# Fitting a nanobody to a Psychrobacter DUF551 protein

A proline wedged between two glutamates is the landmark of this site, a small nonpolar ring on an otherwise acidic stretch of strand. It belongs to the target, a DUF551 domain-containing protein from Psychrobacter, and the binder is a nanobody (VHH). All structures and binding outcomes here are computed, not measured.

Target: MSEWINLKDRRPTRDGKYLTLRKGFTYEMGNEDDLEPEIGYYNGGRGCFDEDYDDLWFTHWMELPKLPNGDGIND

Starting nanobody: QVQLQESGGGLVQAGGSLRLSCAAAGRIDSILLMGWFRQAPGKEREFVGTMLVENASAYYADSVKGRFIISRDNAKNTVYLQMNSLKPEDTAVYYCAAWAWSAGRDRLERYWGQGTQVTVSS

Predicted starting complex, target first:
């Protein structure tokens, strides 16, 4: 299902790259609409995207669309 | 490499509706998401919403959720913002945005349009 998933509700079960929504610099200054789509790497061992151990920066995620002909980059 | 052009802005009374369009040109095959930001005078530019171009899955800022709808045409090179139940606080310059794969396909690069003015009178 291609739907934005809140990290508070469900986490990825597979390590790898995902489409994410990340808080921008002004979010913590009260600008709750400061969000940016970004490619993030989920590490199941850490339980977070990149080094965001407390989910300070990433709010939502979605599976990346498959690349044509199986030329996927699982970086 | 991606050029965006907004249209459809104007003056509308509170409670009214308006539909913005954004036409994409250039390397449009690399675009993963398209969406909208807005900036009112004296305020920071704020996110309105974004949509995955493949299937139209969208995420909206809380301030517009339920009132604004992002959609696209069949050719997938034009995105729309349908704005309903407009309020004076929706008054802003609206910017189209696109997020496209970088050449190395390891990150997204963001592109902006020139902006279109929406004014909502009380």
């Amino acid at each position: 299902m291609s739907e934005w998933i809140n990290l508070k509700d469900r986490r990825p079960t597979r390590d790898g790259k995902y489409l994410t929504l990340r808080k921008g610099f002004t979010y913590e200054m009260g600008n709750e609409d400061d969000l940016e789509p970004e490619i993030g790497y989920y590490n199941g061992g850490r339980g977070c995207f990149d080094e965001d151990y407390d989910d300070l920066w990433f709010t939502h995620w979605m599976e990346l669309p498959k690349l044509p002909n199986g030329d996927g980059i699982n970086d | 490499q991606v050029q965006l052009q907004e249209s459809g802005g104007g003056l509308v009374q509170a409670g009214g509706s308006l539909r913005l369009s954004c036409a994409a040109a250039g390397r449009i095959d690399s675009i993963l998401l398209m969406g909208w930001f807005r900036q009112a005078p004296g305020k920071e530019r704020e996110f309105v919403g974004t949509m995955l171009v493949e299937n139209a899955s969208a995420y909206y800022a809380d301030s517009v959720k339920g009132r604004f709808i992002i959609s696209r045409d069949n050719a997938k090179n034009t995105v729309y913002l349908q704005m309903n139940s407009l309020k004076p606080e929706d008054t802003a310059v609206y910017y189209c945005a696109a997020w496209a794969w970088s050449a190395g396909r390891d990150r997204l690069e963001r592109y902006w349009g020139q902006g279109t003015q929406v004014t909502v009178s009380s």

Numbering runs sequentially along each chain rather than following an antibody scheme. Each step mutates the incumbent, the best nanobody so far, and is compared with it.

## CDR1 and CDR3

The first step is L33F in CDR1, where Leu33 rests against target Leu19 and that landmark proline, Pro37. Predicted binding comes out weaker than for the incumbent. The variant has no reliable pose to inspect, but a rigid aromatic ring may fit poorly where a branched leucine sits comfortably. Leu33 stays.

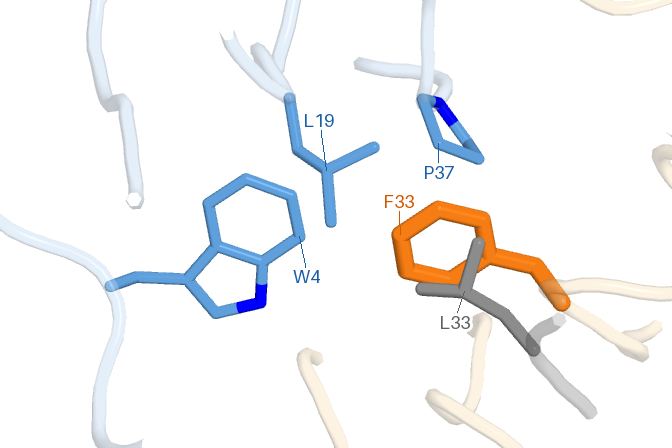
L33F near target Trp4, Leu19 and Pro37, with the old side chain gray, the new one orange and target residues blue. In every panel, a dashed line is a polar contact in that particular model; the text counts only contacts that most of the models share.

Next come S102R and G104S, at CDR3 positions that have no lasting contact with the target. Adding them should make binding tighter, and both are carried forward. Arg102 forms a salt bridge with target Asp71, while Ser104 hydrogen-bonds to the same aspartate. The pose shifts, and binder Asp106 pairs with target Lys17, though some nonpolar packing is lost. Engaging the acidic C-terminal loop probably helps, but the credit belongs to the pair.

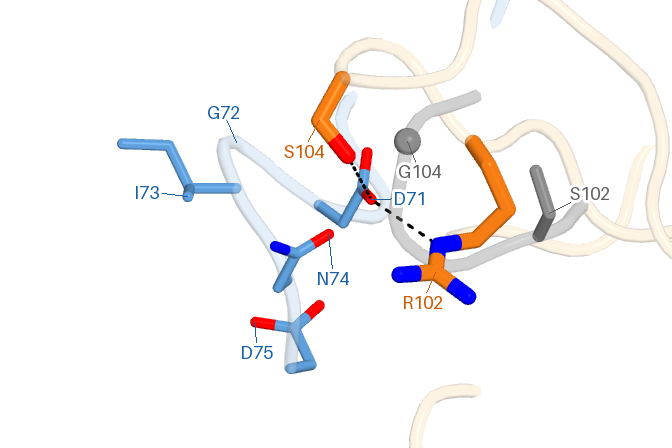
S102R and G104S beside the target loop from Asp71 to Asp75.

W99K and R110H alter more of CDR3. Trp99 lies against target Glu36 and Pro37 and hydrogen-bonds to the glutamate, with which Arg110 forms a salt bridge. The variant is predicted to lose much of its affinity and is dropped. No convincing complex emerges. Lysine lacks tryptophan's broad face, and histidine is shorter than arginine and mostly neutral, so either could be responsible.

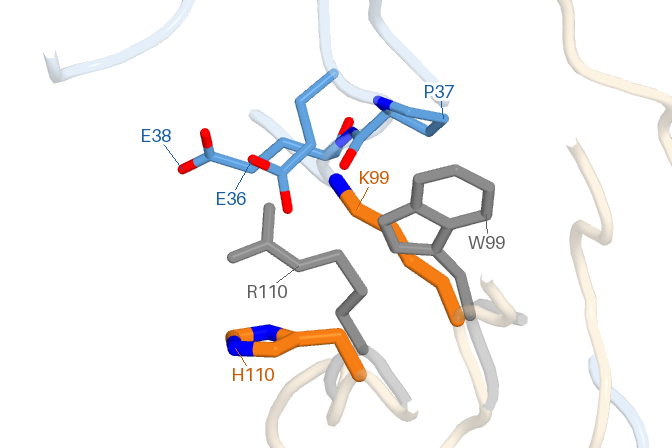
W99K and R110H, laid onto the earlier pose, with target Glu36, Pro37 and Glu38.

The following step combines W101Y and L108Y. Binder Trp101 touches target Ile39, Leu67 and Pro68, and Leu108 runs along target Pro37, Glu38 and Ile39. With both tyrosines present, modelled binding appears greatly diminished, so neither is kept. The pose is uncertain. Changing both shapes around target Ile39 may spoil the fit, though the effects cannot be separated.

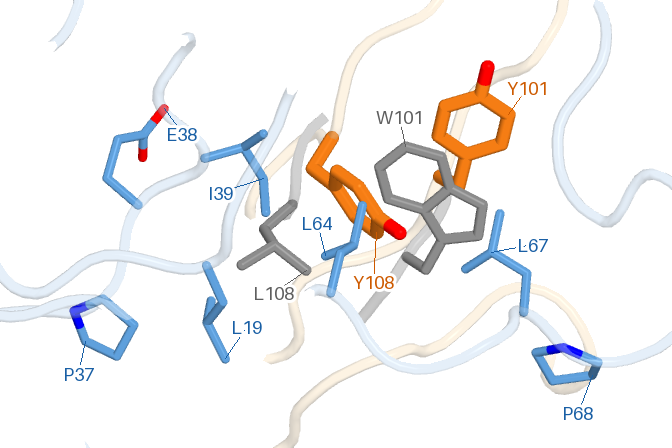
W101Y and L108Y near target Pro37, Glu38, Ile39, Leu67 and Pro68.

## CDR2 and the target's N-terminus

S57G removes a CDR2 hydroxyl that hydrogen-bonds to the backbone of target Ser2, and L108V shortens the leucine lying along target Pro37 to Ile39. The pair is predicted to reduce affinity sharply and is discarded. There is no dependable pose, but glycine cannot make that side-chain bond, and valine may not reach the strand as well.

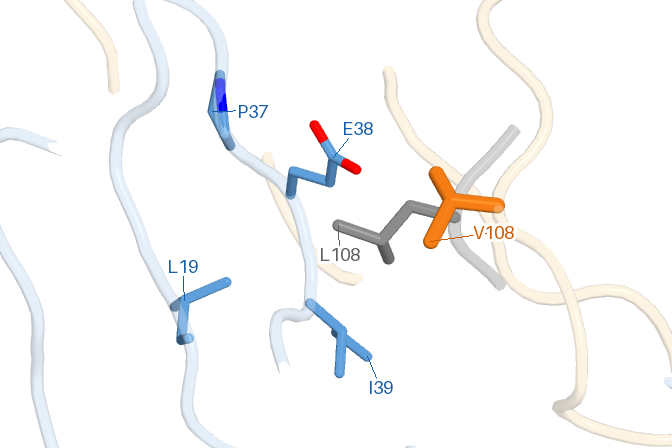
L108V, laid onto the earlier pose, with target Leu19, Pro37, Glu38 and Ile39.

A58T enlarges a binder alanine that only grazes target Trp4. Computed binding comes out weaker than for the incumbent, which keeps alanine. Threonine makes just as little contact. Elsewhere, some contacts appear while binder Trp101 leaves target Pro68 and Leu108 leaves target Pro37. The local contacts do not explain the result.

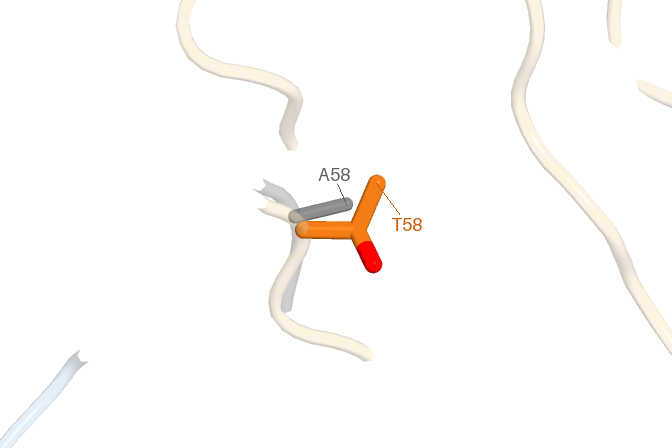
A58T, with no target residue close enough to be drawn.

S57Y puts a large ring in place of the serine bonded to target Ser2. This mutation should make binding weaker, by prediction, and is not retained. Tyrosine settles against target Glu3, Trp4 and Met62, but the backbone hydrogen bond disappears. Added surface apparently does not repay the loss of a well-placed hydroxyl.

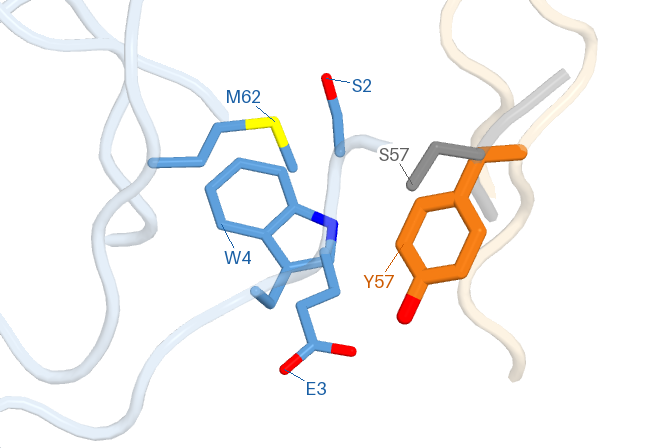
S57Y with target Ser2, Glu3, Trp4 and Met62.

## The middle of CDR3 and its partners

S104R replaces the binder serine that hydrogen-bonds to target Asp71. The variant loses affinity in the prediction, so serine stays. Arginine finds no stable partner despite the nearby aspartates. A long, flexible side chain probably overshoots what a short hydroxyl can reach, and favorable charge alone is not enough.

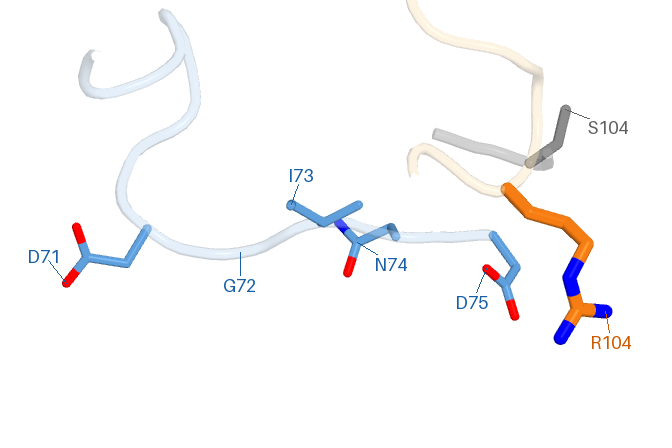
S104R beside target Asp71, Gly72, Ile73, Asn74 and Asp75.

R102K and D106S change both ends of a charged stretch: binder Arg102 pairs with target Asp71, and Asp106 with target Lys17. In their presence, predicted binding appears diminished, and both are set aside. Lys102 holds no consistent contact, while Ser106 merely rests against target Asp75. Both salt bridges vanish, which likely explains the decline. Lysine keeps the charge but lacks arginine's flat, multi-donor head.

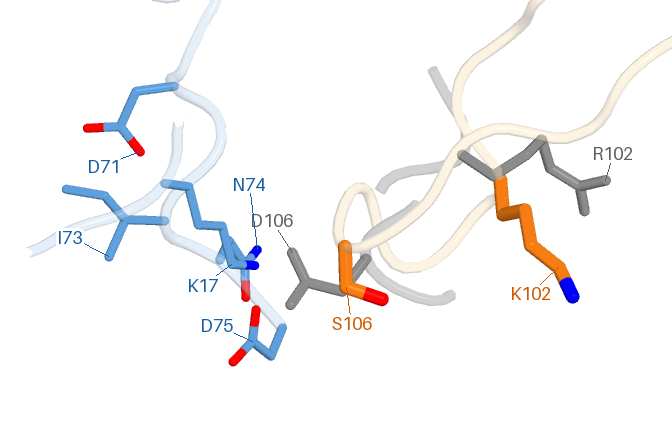
R102K and D106S with target Lys17, Asp71, Ile73, Asn74 and Asp75.

L33N comes together with A103Y. Binder Leu33 covers target Leu19 and Pro37, whereas Ala103 only brushes target Asp71. The combination is computed to be strongly affinity-reducing and is dropped. It yields no trustworthy pose. An amide is a poor match for that nonpolar patch, although the bulky tyrosine could also interfere.

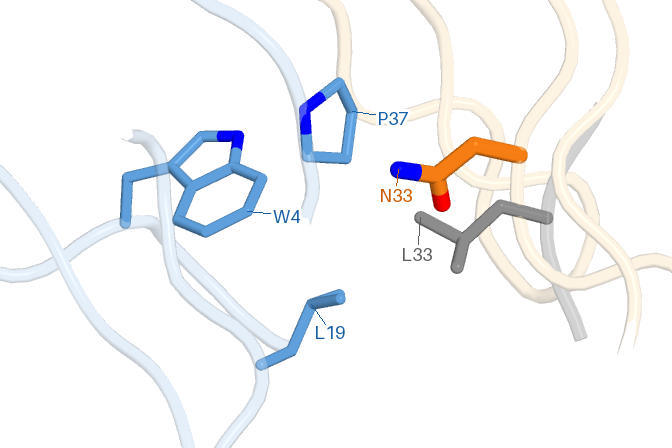
L33N near target Trp4, Leu19 and Pro37.

Y59I and W101N each remove an aromatic ring. Tyr59, in CDR2, contacts target Trp4, Leu21, Leu35 and His60, and Trp101 contacts target Ile39, Leu67 and Pro68. Predicted binding comes out stronger, and this variant becomes the incumbent.

Ile59 retains those partners except Leu35. Asn101 stays against target Leu67 and Pro68, hydrogen-bonds to the Pro68 backbone, and makes a backbone-to-backbone bond with target Asp71. CDR1 joins in, with Asp29 bonding to target Asn69. A small polar residue may let the target's loop draw closer, though neither mutation is tested alone.

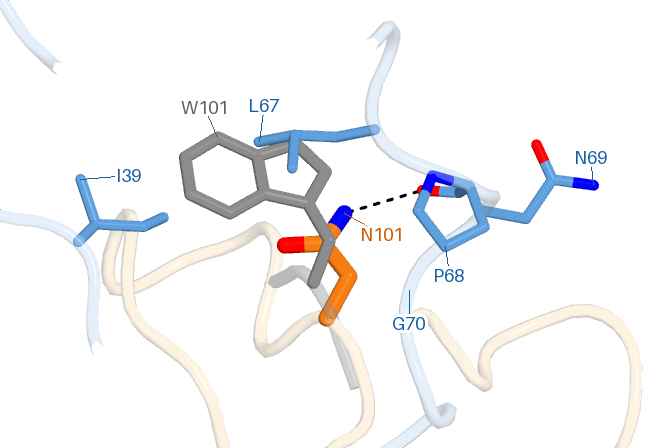
W101N with target Ile39, Leu67, Pro68, Asn69 and Gly70.

E109Y swaps out a CDR3 glutamate that has only a glancing contact with target Asp71. Adding it is expected to make binding tighter, so it is carried forward. Tyrosine is equally peripheral, but binder Asn101 now touches target Gly70 and Ser104 bonds to the backbone of target Ile73. Removing a negative charge near an acidic loop may help, although the new residue's own contacts offer no explanation.

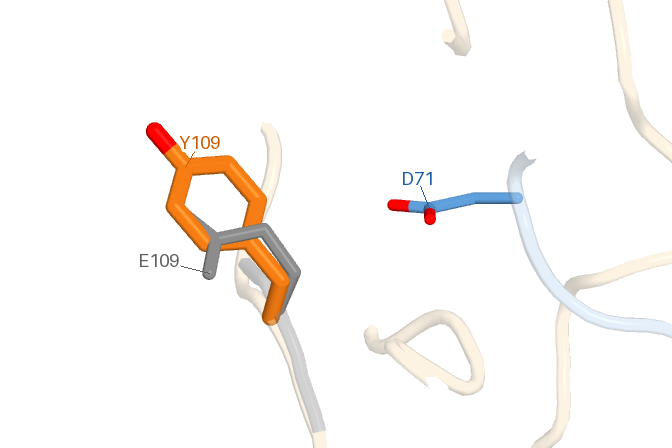
E109Y near target Asp71.

## Around the central strand and C-terminal loop

T50I changes a CDR2 threonine that leans on target Pro37. The variant is predicted to lose affinity, and threonine remains. Isoleucine still touches the proline, but binder Trp99 loses its packing with target Glu36, and Arg107 its salt bridge with target Glu38. The extra bulk may nudge the strand away from CDR3.

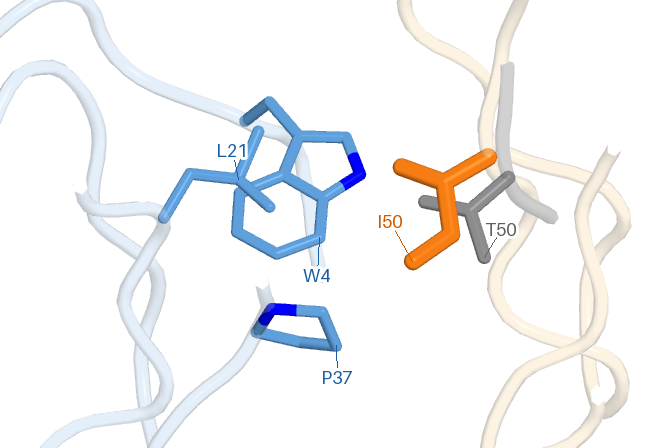
T50I with target Trp4, Leu21 and Pro37.

N101P and R107P follow. Binder Asn101 hydrogen-bonds to the backbone at target Pro68 and Asp71, and Arg107 pairs with target Glu38. With these prolines, modelled binding appears diminished, and the incumbent stands. Both still touch the target, but the hydrogen bonds and salt bridge are gone, as are CDR1's bonds to target Asn69 and Gly70. Proline has neither a charge nor a hydrogen-bond donor, which plausibly accounts for the loss.

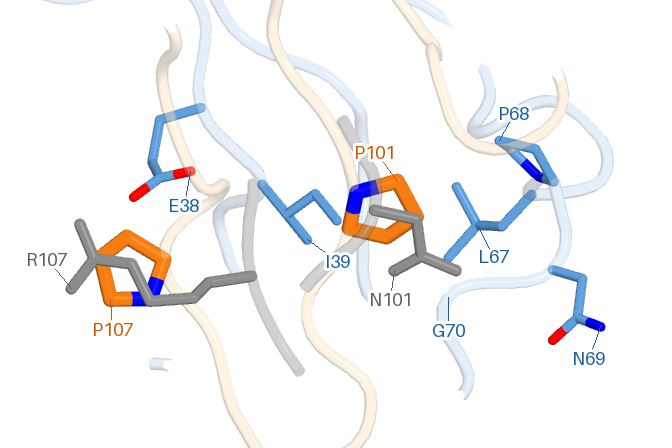
N101P and R107P with target Glu38, Ile39, Leu67, Pro68, Asn69 and Gly70.

L33T and R102Y replace the binder leucine on target Leu19 and Pro37 and the arginine that contacts target Ile73 and pairs with Asp71. Together they are predicted to reduce affinity severely, so neither is kept. The model cannot place this variant reliably. Less nonpolar coverage, the missing charge or both could be the cause.

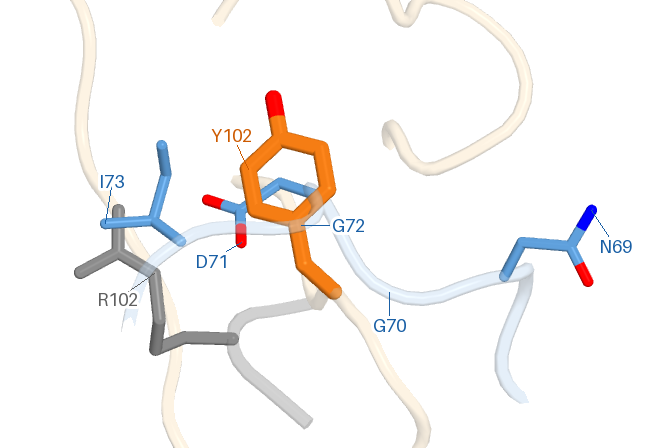
R102Y, laid onto the earlier pose, beside the target loop from Asn69 to Ile73.

S104T adds a methyl group to the binder serine bonded to the target Ile73 backbone. Predicted binding comes out about equal to the incumbent's, and serine is retained. Threonine preserves the bond and also touches target Asn74. The hydroxyl seems to be what counts here.

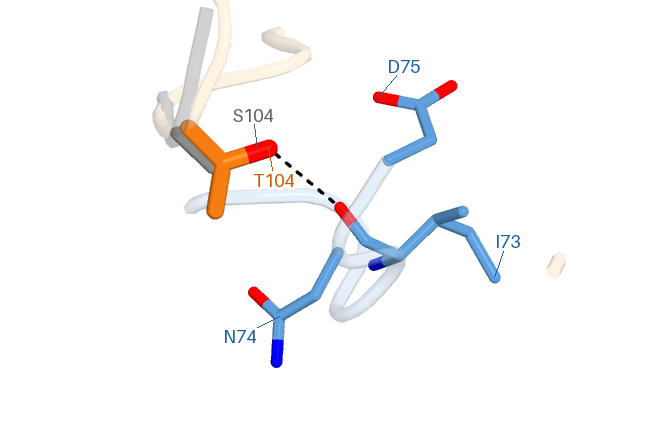
S104T with target Ile73, Asn74 and Asp75.

I59Y and N101Y introduce tyrosines where binder Ile59 meets target Trp4, Leu21 and His60, and Asn101 bonds to the target's C-terminal loop. The prediction is that they should make binding far weaker, and they are discarded. Tyr59 regains target Leu35, but Tyr101 only lies against target Leu67 and Ile73, without hydrogen bonds. The pose shifts, and CDR1 loses its bonds to the loop. This suggests that a ring at 101 disrupts the polar network, though Tyr59 may contribute.

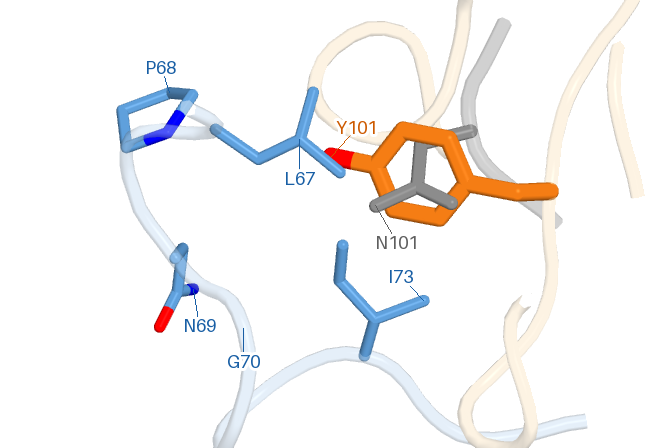
N101Y with target Leu67, Pro68, Asn69, Gly70 and Ile73.

R102V and L108V put valines in CDR3. Arg102 pairs with target Asp71, and Leu108 lies against target Glu38 and Ile39, hydrogen-bonding to Glu38 through its backbone. The variant is computed to lose a great deal of affinity and is dropped. No reliable pose results. Valine cannot supply the salt bridge and may be too short for the strand, but the two effects are confounded.

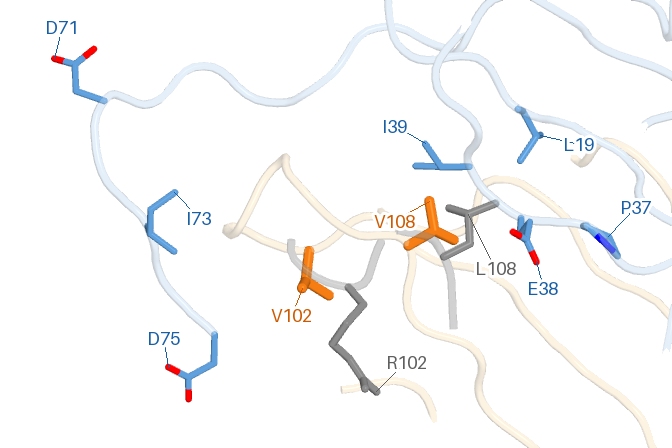
R102V and L108V with target Pro37, Glu38, Ile39, Asp71 and Ile73.

## The whole interface

The best design carries Y59I, W101N, S102R, G104S and E109Y. It is predicted to bind far better than the starting nanobody, with a confidently modelled interface.

Final nanobody: QVQLQESGGGLVQAGGSLRLSCAAAGRIDSILLMGWFRQAPGKEREFVGTMLVENASAIYADSVKGRFIISRDNAKNTVYLQMNSLKPEDTAVYYCAAWANRASRDRLYRYWGQGTQVTVSS

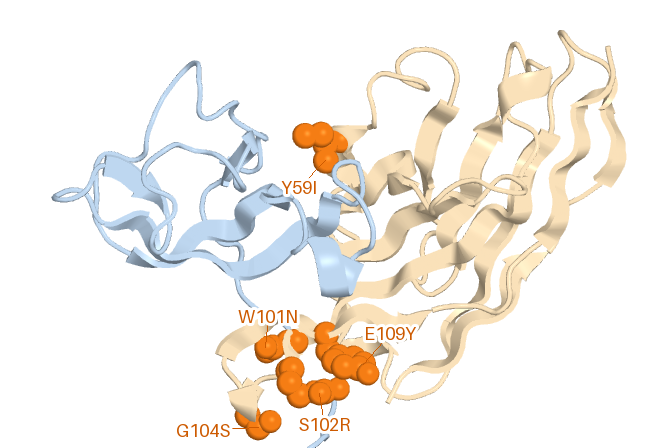
The final complex, with the target pale blue, the binder pale orange and the side chains that differ from the start as orange spheres.

On the target's nonpolar surface, the predictions favor close fit over bulk. That means binder Leu33 on Leu19 and Pro37, Thr50 and Trp99 beside Pro37, Leu108 along Glu38 and Ile39, and Ile59 against Trp4, Leu21 and His60. The evidence for 59, 99 and 108 comes only from paired mutations.

For the polar edges, they favor binder arginines at 102, 107 and 110 facing target Asp71, Glu38 and Glu36, and Asp106 facing target Lys17. Short polar side chains suit the exposed target backbone: Ser57 at Ser2, Asn101 at Pro68, and serine or threonine at 104 against Ile73.

They disfavor larger residues at binder positions 33, 50, 57 and 58, arginine at 104, and glutamate relative to tyrosine at 109. Paired mutations also caution against tyrosine or proline at 101, and against replacing Arg102 or Leu108.